A valine on an exposed β-strand sits at the centre of this site, offering its backbone for strand pairing and its side chain for packing. It belongs to the target, the archaeal 50S ribosomal protein L24e, and facing it is a 79-residue minibinder.

The target sequence: MVNRVCSFCGSVIEPGSGTVMVRKDGVPMNFCSRKCRINMTELKRVPRYTKWTAEYHKIKDLKKRSVKS

The starting binder: GPESEWAMRARVFVRGNRQIVLARPLGPDELASPAVTRERFEIGVRALRRQLGRPDLRVPRRDSPPSAWEPEIEALFAQ

Predicted starting complex, target first:
């Protein structure tokens, strides 16, 4: 079984844990915790704007390089 | 309501070499029609089978009685 990655924070989801939510268009979203699920599905937060996610830091690093060049 | 962007919420458990999925259609509005609920469940099951690489995955429906489930699966469903 391939480990899933959290759709919000980017953490690896241990086998036998986590939650999957499937969109109406059939796209599955994986969550490592209730916190990440609530943040994305109920609070409507976006990973790239949420400081503790992998996507936030990826974008922050790209912006930092762009400003220097 | 029944027009939410989500079709299903599921928890995936591992017991030995088996995957057990507890799922329910989303549309937490109990007024959602049975046809919409069934359609959303089928969308979710297809996505789970593809994601997990298990085309034979059995996904229990929470809104119907277990039919041929093992006692272990029924106990997980009660959580």

All structures here are computed, and every change in binding is a model's estimate for the interface rather than a measurement.

That valine is Val22. The binder's first strand runs alongside it, with Ala7 and Met8 hydrogen-bonding to its backbone and Ala10 pairing with target Val20. Just before this strand, binder Trp6 lies against target Met21, Val22, Arg23, Met29 and Thr41. The binder's first helix covers target Val20, Val22 and Pro28. Each step makes one or more swaps in the incumbent, the best design so far.

The first step changes binder Ser4 to Gln, Ala10 to Gly and Gly44 to Trp. Ser4, in the opening loop, has a backbone hydrogen bond with target Lys24, Ala10 pairs with Val20, and Gly44, on the helix, grazes Val22. For these swaps, predicted binding to the target is much lower. The model finds no reliable placement for the binder. Glycine may loosen the strand and tryptophan may crowd the interface, but the effects cannot be separated.

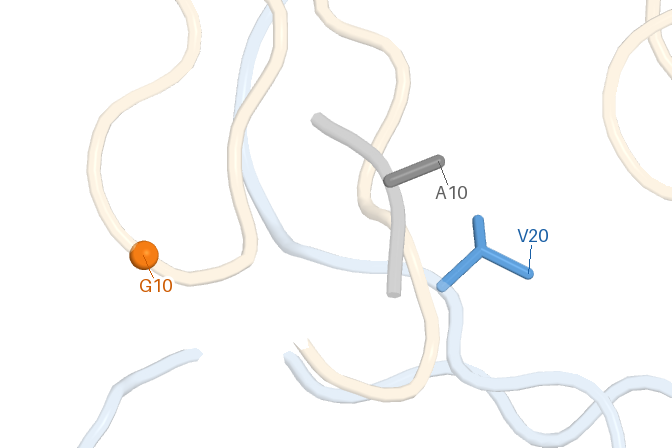
Ala10 to Gly beside target Val20, overlaid on the earlier pose, with the old side chain in gray, the new residue in orange and the target in blue. These views use one predicted model apiece and draw its polar contacts as dashes; the discussion ignores those that don't recur across predictions.

Next come Phe13 to Thr, Leu26 to Ile and Gly44 to Met. Phe13, on the first strand, brushes target Gly16, Leu26 rests on target Met21 from a loop, and Gly44 lies by Val22. Together the swaps seem to diminish predicted affinity sharply. No convincing complex emerges. A larger residue at position 44 is again involved, though either companion could contribute.

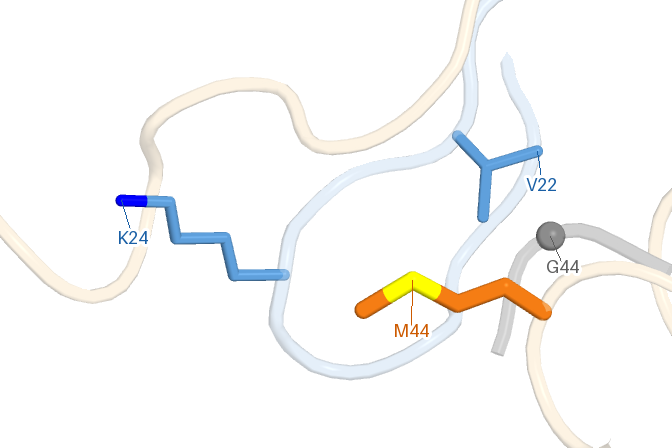
Gly44 to Met, with target Val22 and Lys24.

The third step changes only Gly44 to Arg, at that same glancing contact with target Val22. By the model, this binder should bind far less avidly than the incumbent. Its position on the target is unresolved, and this time one swap is responsible. The helix probably approaches the target too closely here to admit a large side chain, which would also fit the tryptophan and methionine variants.

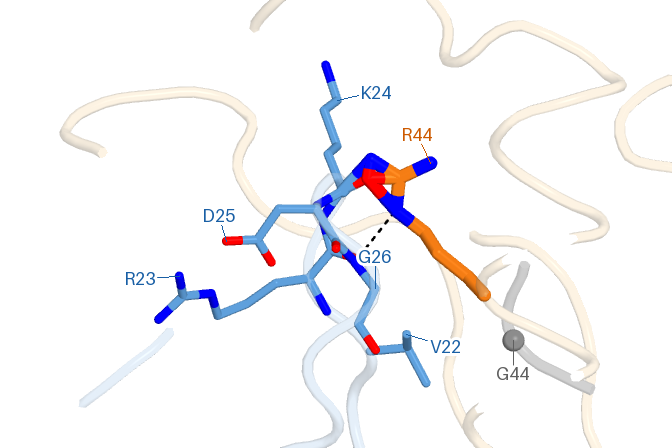
Gly44 to Arg, with the target stretch from Val22 to Gly26.

Further along the helix, the next swap is Gln51 to Leu. The glutamine leans on target Pro28 and hydrogen-bonds to Asn30. On this prediction, leucine would make binding stronger. It gives up the hydrogen bond, keeps Pro28 and adds packing against target Val20, so extra nonpolar contact plausibly outweighs the lost polar one. The Leu51 design becomes the incumbent.

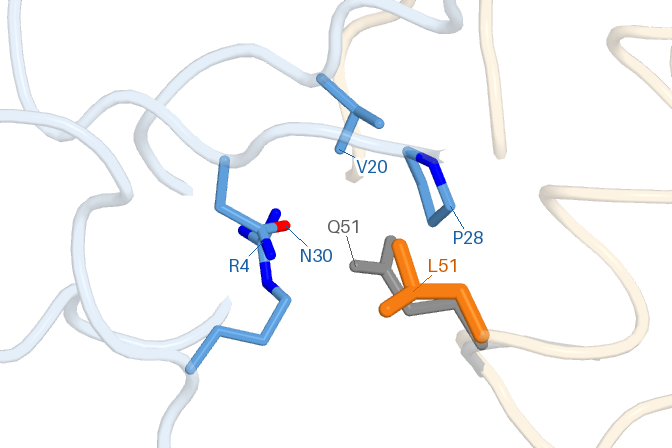
Gln51 to Leu among target Arg4, Val20, Pro28 and Asn30.

That design now receives Ala10 to Ser, Leu26 to Glu and Leu51 to Ile. On the target, Ala10 pairs with Val20, Leu26 touches Met21, and Leu51 covers Val20 and Pro28. The variant's modelled grip on the target loosens greatly. There is no dependable structure to inspect. A carboxylate beside Met21 is a reasonable suspect, but serine and a β-branched residue in the helix may have costs of their own.

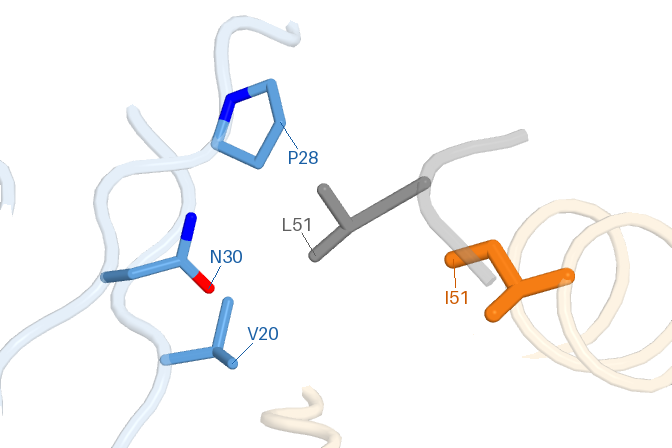
Leu51 to Ile, superposed on the earlier pose, with target Val20, Pro28 and Asn30.

The following step combines Ser4 to Asp, Glu5 to Ser and Arg9 to Pro. Ser4 and Glu5 make backbone hydrogen bonds with target Lys24, and Glu5 also forms a salt bridge with Lys44. Arg9 lies over target Thr19, Met21 and Arg37. For this combination, computed binding is far lower, and the binder cannot be placed with confidence. Proline lacks an amide hydrogen and tends to disrupt strands, so it is a likely cause, perhaps compounded by removal of the salt bridge.

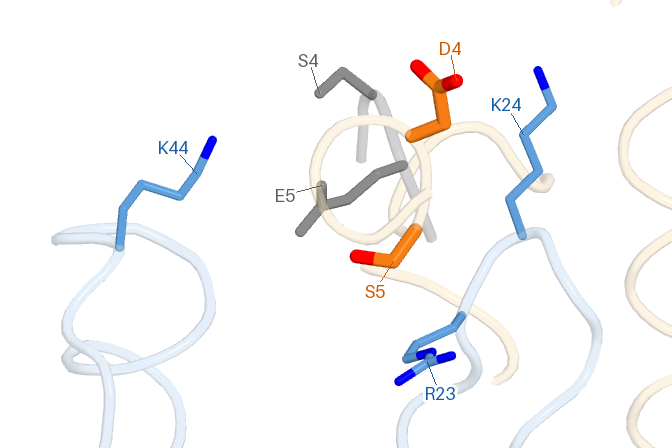
Glu5 to Ser and Ser4 to Asp, with target Arg23, Lys24 and Lys44.

Glu5 to Tyr is then tried alone, replacing the residue that pairs with target Lys24 and bridges to Lys44. The swap seems to diminish expected affinity severely. With no trustworthy pose, the reason is an inference: neither tyrosine nor the earlier serine can supply a negative charge to this basic part of the target.

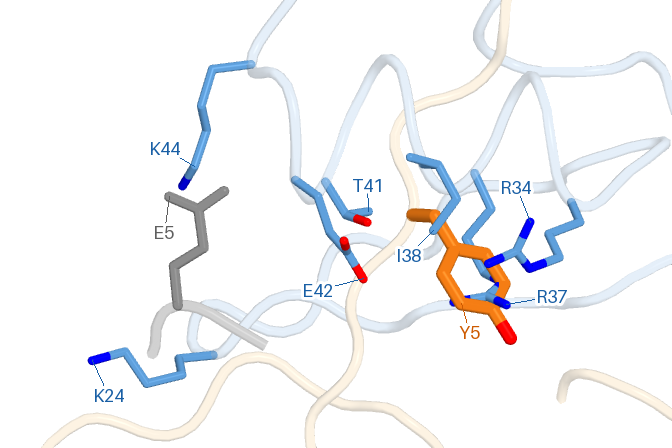
Glu5 to Tyr, laid onto the earlier pose, with target residues including Lys24, Arg37, Thr41 and Lys44.

Back on the helix, Ala47 to Leu enlarges a side chain that sits directly on target Val22. The resulting binder is predicted to bind much less avidly than the incumbent. The model settles on no clear arrangement. Position 47 is about a turn from Gly44, and I suspect it shares the same tight space, where a methyl group fits and leucine does not.

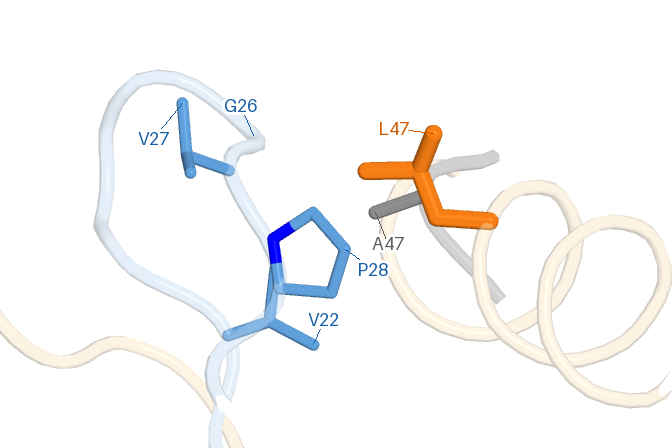
Ala47 to Leu, with target Val22, Gly26, Val27 and Pro28.

The next step makes Ala7 to Val, Val14 to Glu and Leu51 to Gln. Ala7 pairs with the backbone of target Val22, Val14 rests against Pro15 and Gly16, and Leu51 contacts Val20 and Pro28. On this prediction, the set would make binding stronger, and it becomes the incumbent.

Val7 keeps the backbone bond and adds packing against target Val22, Arg23 and Lys24. Glu14 only skims Pro15 and Gly16, while Gln51 trades Val20 for its original bond to Asn30. Target Lys24 loses its contacts with binder Ser4 and Ile43, but also its proximity to the like-charged binder Arg40. Valine suits a strand and is the most appealing explanation, particularly as leucine beat glutamine at position 51 earlier, but no variant isolates it.

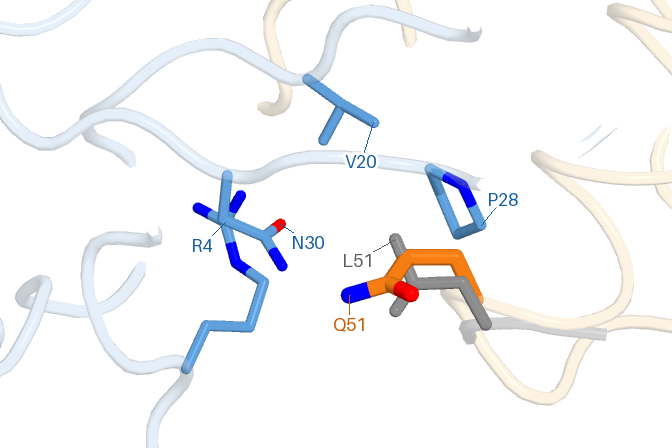
Leu51 to Gln, with target Arg4, Val20, Pro28 and Asn30.

Three strand swaps follow: Arg9 to Gln, Arg11 to Asn and Glu14 to Val. Arg9 lies on target Met21, close to the positive Arg37. Arg11 has only faint contact with target Gly18 and Thr19, as Glu14 does with Pro15 and Gly16. This variant's predicted grip tightens, and all three swaps are carried forward.

Gln9 retains Met21 without placing a like charge by Arg37. Asn11 hydrogen-bonds to target Thr19, binder Ala10 gains a backbone bond to the same threonine, and Val14 packs against Pro15 and Gly16 again. Less repulsion, new hydrogen bonds and restored packing could each account for part of the gain.

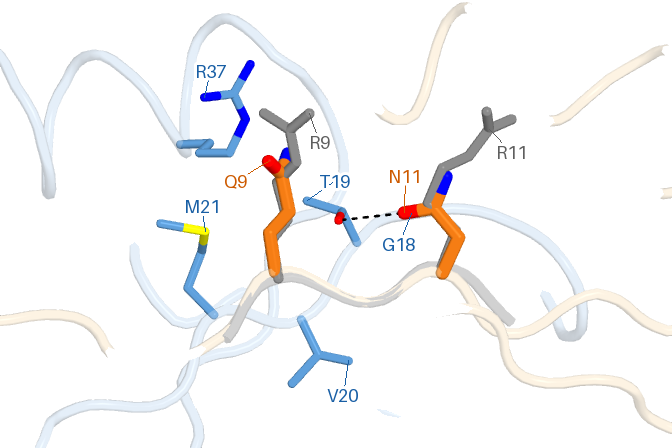
Arg9 to Gln and Arg11 to Asn, with target Gly18 through Met21 and Arg37.

Then come Trp6 to Ile, Met8 to Tyr and Gln51 to Tyr. Trp6 spans the target patch from Met21 and Arg23 across to Met29 and Thr41, Met8 pairs with and covers Val22, and Gln51 meets Pro28 and Asn30. For these swaps, modelled binding is much lower.

Ile6 still reaches Met21, Met29 and Thr41 but loses Val22 and Arg23. Tyr8 keeps the methionine's contacts, and Tyr51 keeps the glutamine's while adding packing on target Arg4 and Asn30. Binder Glu3 and Ala47 gain contacts with target Asp25 and Gly26, respectively. However, binder Val7 no longer packs against Val22 and Arg23, and Leu26 leaves Met21. Gains at the edges apparently fail to repay a looser centre, possibly caused by losing the broad indole ring.

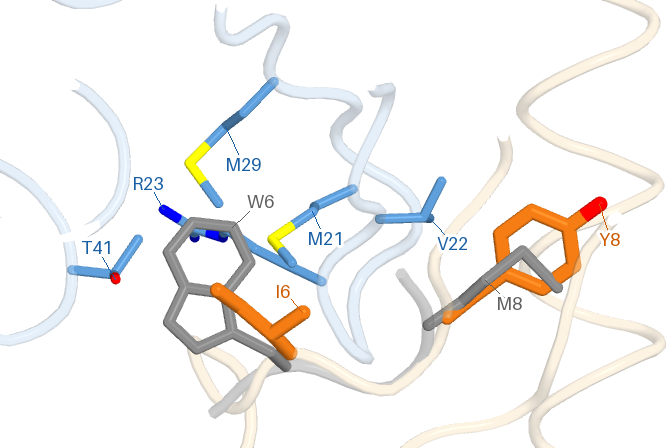
Trp6 to Ile and Met8 to Tyr, with target Met21, Val22, Arg23, Met29 and Thr41.

On the binder's second strand, Gln19 to Glu alters a residue that just reaches target Met1. The swap seems to diminish predicted affinity. Glu19 lightly touches target Arg4 and Gly16, and binder Gln9 gains packing on target Thr19 while Ala10 loses its bond to it. These small shifts do not really explain the decline.

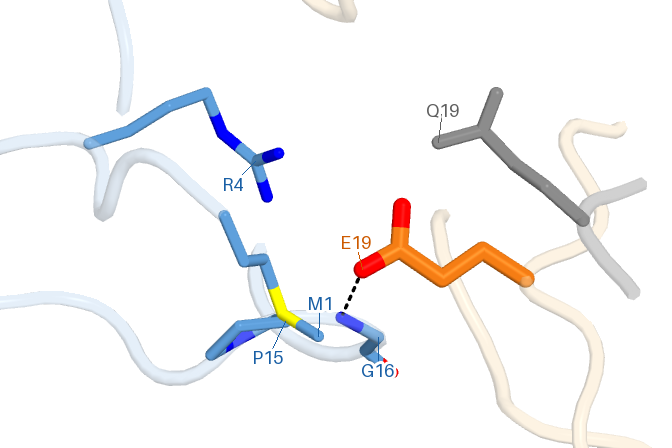
Gln19 to Glu, with target Met1, Arg4, Pro15 and Gly16.

Another step brings Trp6 to His, Val7 to Asp and Val14 to Leu. Trp6 covers the patch around target Met21 and Met29, Val7 lies along Val22 to Lys24, and Val14 meets Pro15 and Gly16. According to the model, this binder should bind far less avidly than the incumbent. No credible docking is found. A smaller, more polar ring and an aspartate poorly suited to strands probably undermine the central packing, although Leu14 cannot be cleared.

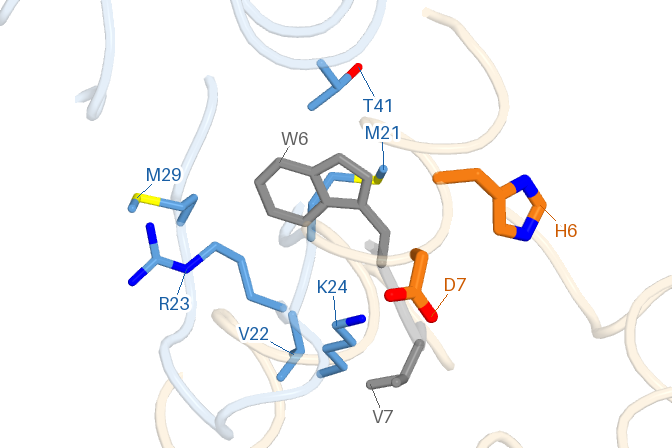
Trp6 to His and Val7 to Asp, overlaid on the earlier pose, with target Met21 through Lys24, Met29 and Thr41.

Near the binder's amino terminus, Glu3 to Lys reverses the charge of a loop residue with no persistent target contact. On this prediction, the swap would make binding essentially no different. Lysine finds no regular partner either, presumably because it faces solvent, and the incumbent stays.

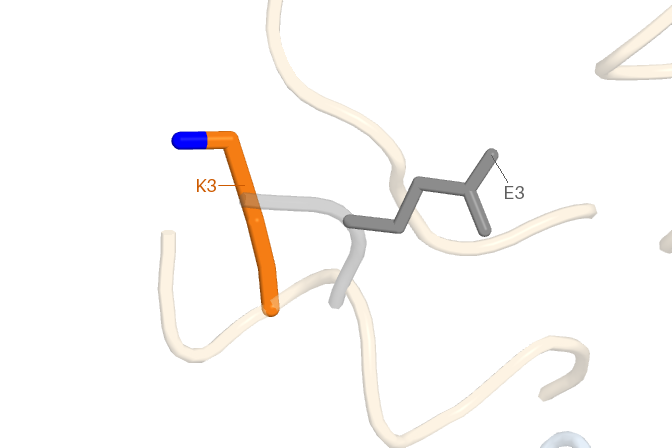
Glu3 to Lys, with the old binder laid onto the new pose and no target residue near enough to draw.

Glu3 to Ala shortens that same unengaged side chain. The variant's computed grip neither tightens nor loosens appreciably, so Glu3 is kept. Ala3 also makes no lasting contact. Binder Gln9 gains packing on target Thr19 and Ala10 loses its bond there, just as with Glu19, which suggests that this exchange matters little in itself.

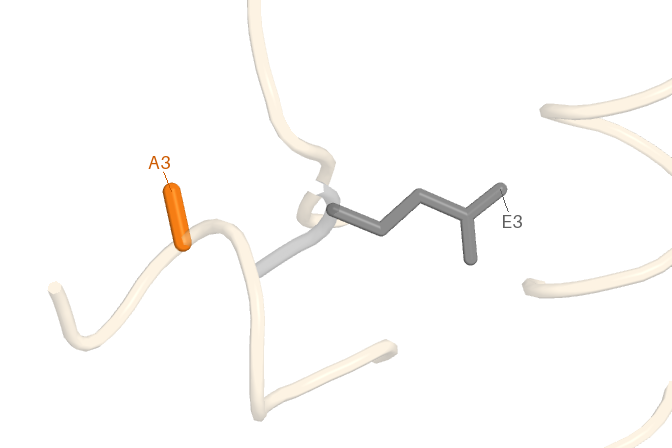
Glu3 to Ala, with the old binder superposed on the new pose and no target residue within drawing range.

The next combination is Asn11 to Ile, Ala47 to Lys and Leu48 to Pro. Asn11 hydrogen-bonds to target Thr19, while Ala47 and Leu48 press on Val22 and Val20. For this variant, expected binding is far lower, and the model gives no secure pose. Each swap has a plausible cost: isoleucine cannot make a side-chain hydrogen bond, lysine brings bulk and charge where leucine already fared poorly, and proline disrupts helices.

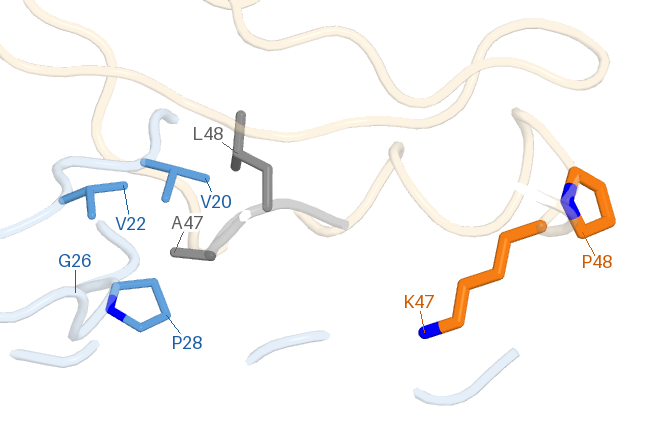
Ala47 to Lys and Leu48 to Pro, laid onto the earlier pose, with target Val20, Val22, Gly26 and Pro28.

The best design overall comes from the tenth step. It differs from the start by Ala7 to Val, Arg9 to Gln and Arg11 to Asn, since positions 14 and 51 have returned to their original residues. Its predicted binding is far better than the starting binder's, and its interface is modelled with confidence.

Its sequence: GPESEWVMQANVFVRGNRQIVLARPLGPDELASPAVTRERFEIGVRALRRQLGRPDLRVPRRDSPPSAWEPEIEALFAQ

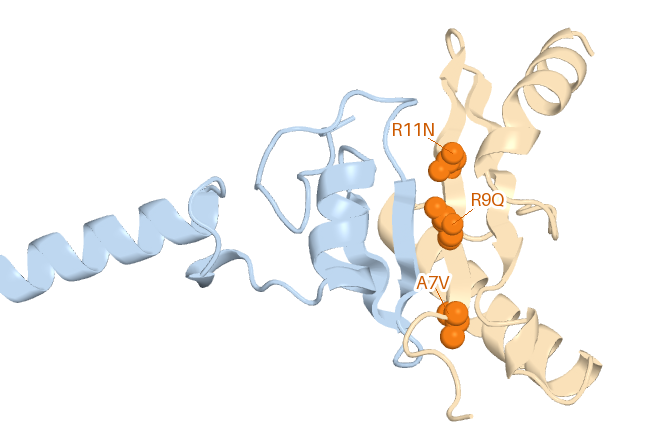
The whole final complex, with the target in pale blue, the binder in pale orange and the side chains that differ from the start as orange spheres.

For this target, the predictions favor a binder whose backbone pairs with target Val20, Val22 and Lys24 through positions 5, 7, 8 and 10. Along that segment, they favor glutamate at 5 for target Lys44, a broad aromatic at 6 for the Met21 and Met29 patch, and valine at 7. Neutral polar residues at 9 and 11 suit the surface by target Arg37 and Thr19, though the preferences at 6, 7, 9 and 11 all rest on combined swaps. Nonpolar binder residues Val14, Leu26 and Leu48 complete the packing. Position 51 accepts glutamine or leucine against target Pro28, with leucine ahead in the only direct comparison, while position 3 appears permissive.

The helix seems to need very small residues at 44 and 47, where it crosses target Val22. The predictions argue against bulk there and against glutamate at binder position 19. More tentatively, they argue against proline in the contacting strand or helix, charged residues in the central nonpolar contacts, and a positive charge beside target Arg37.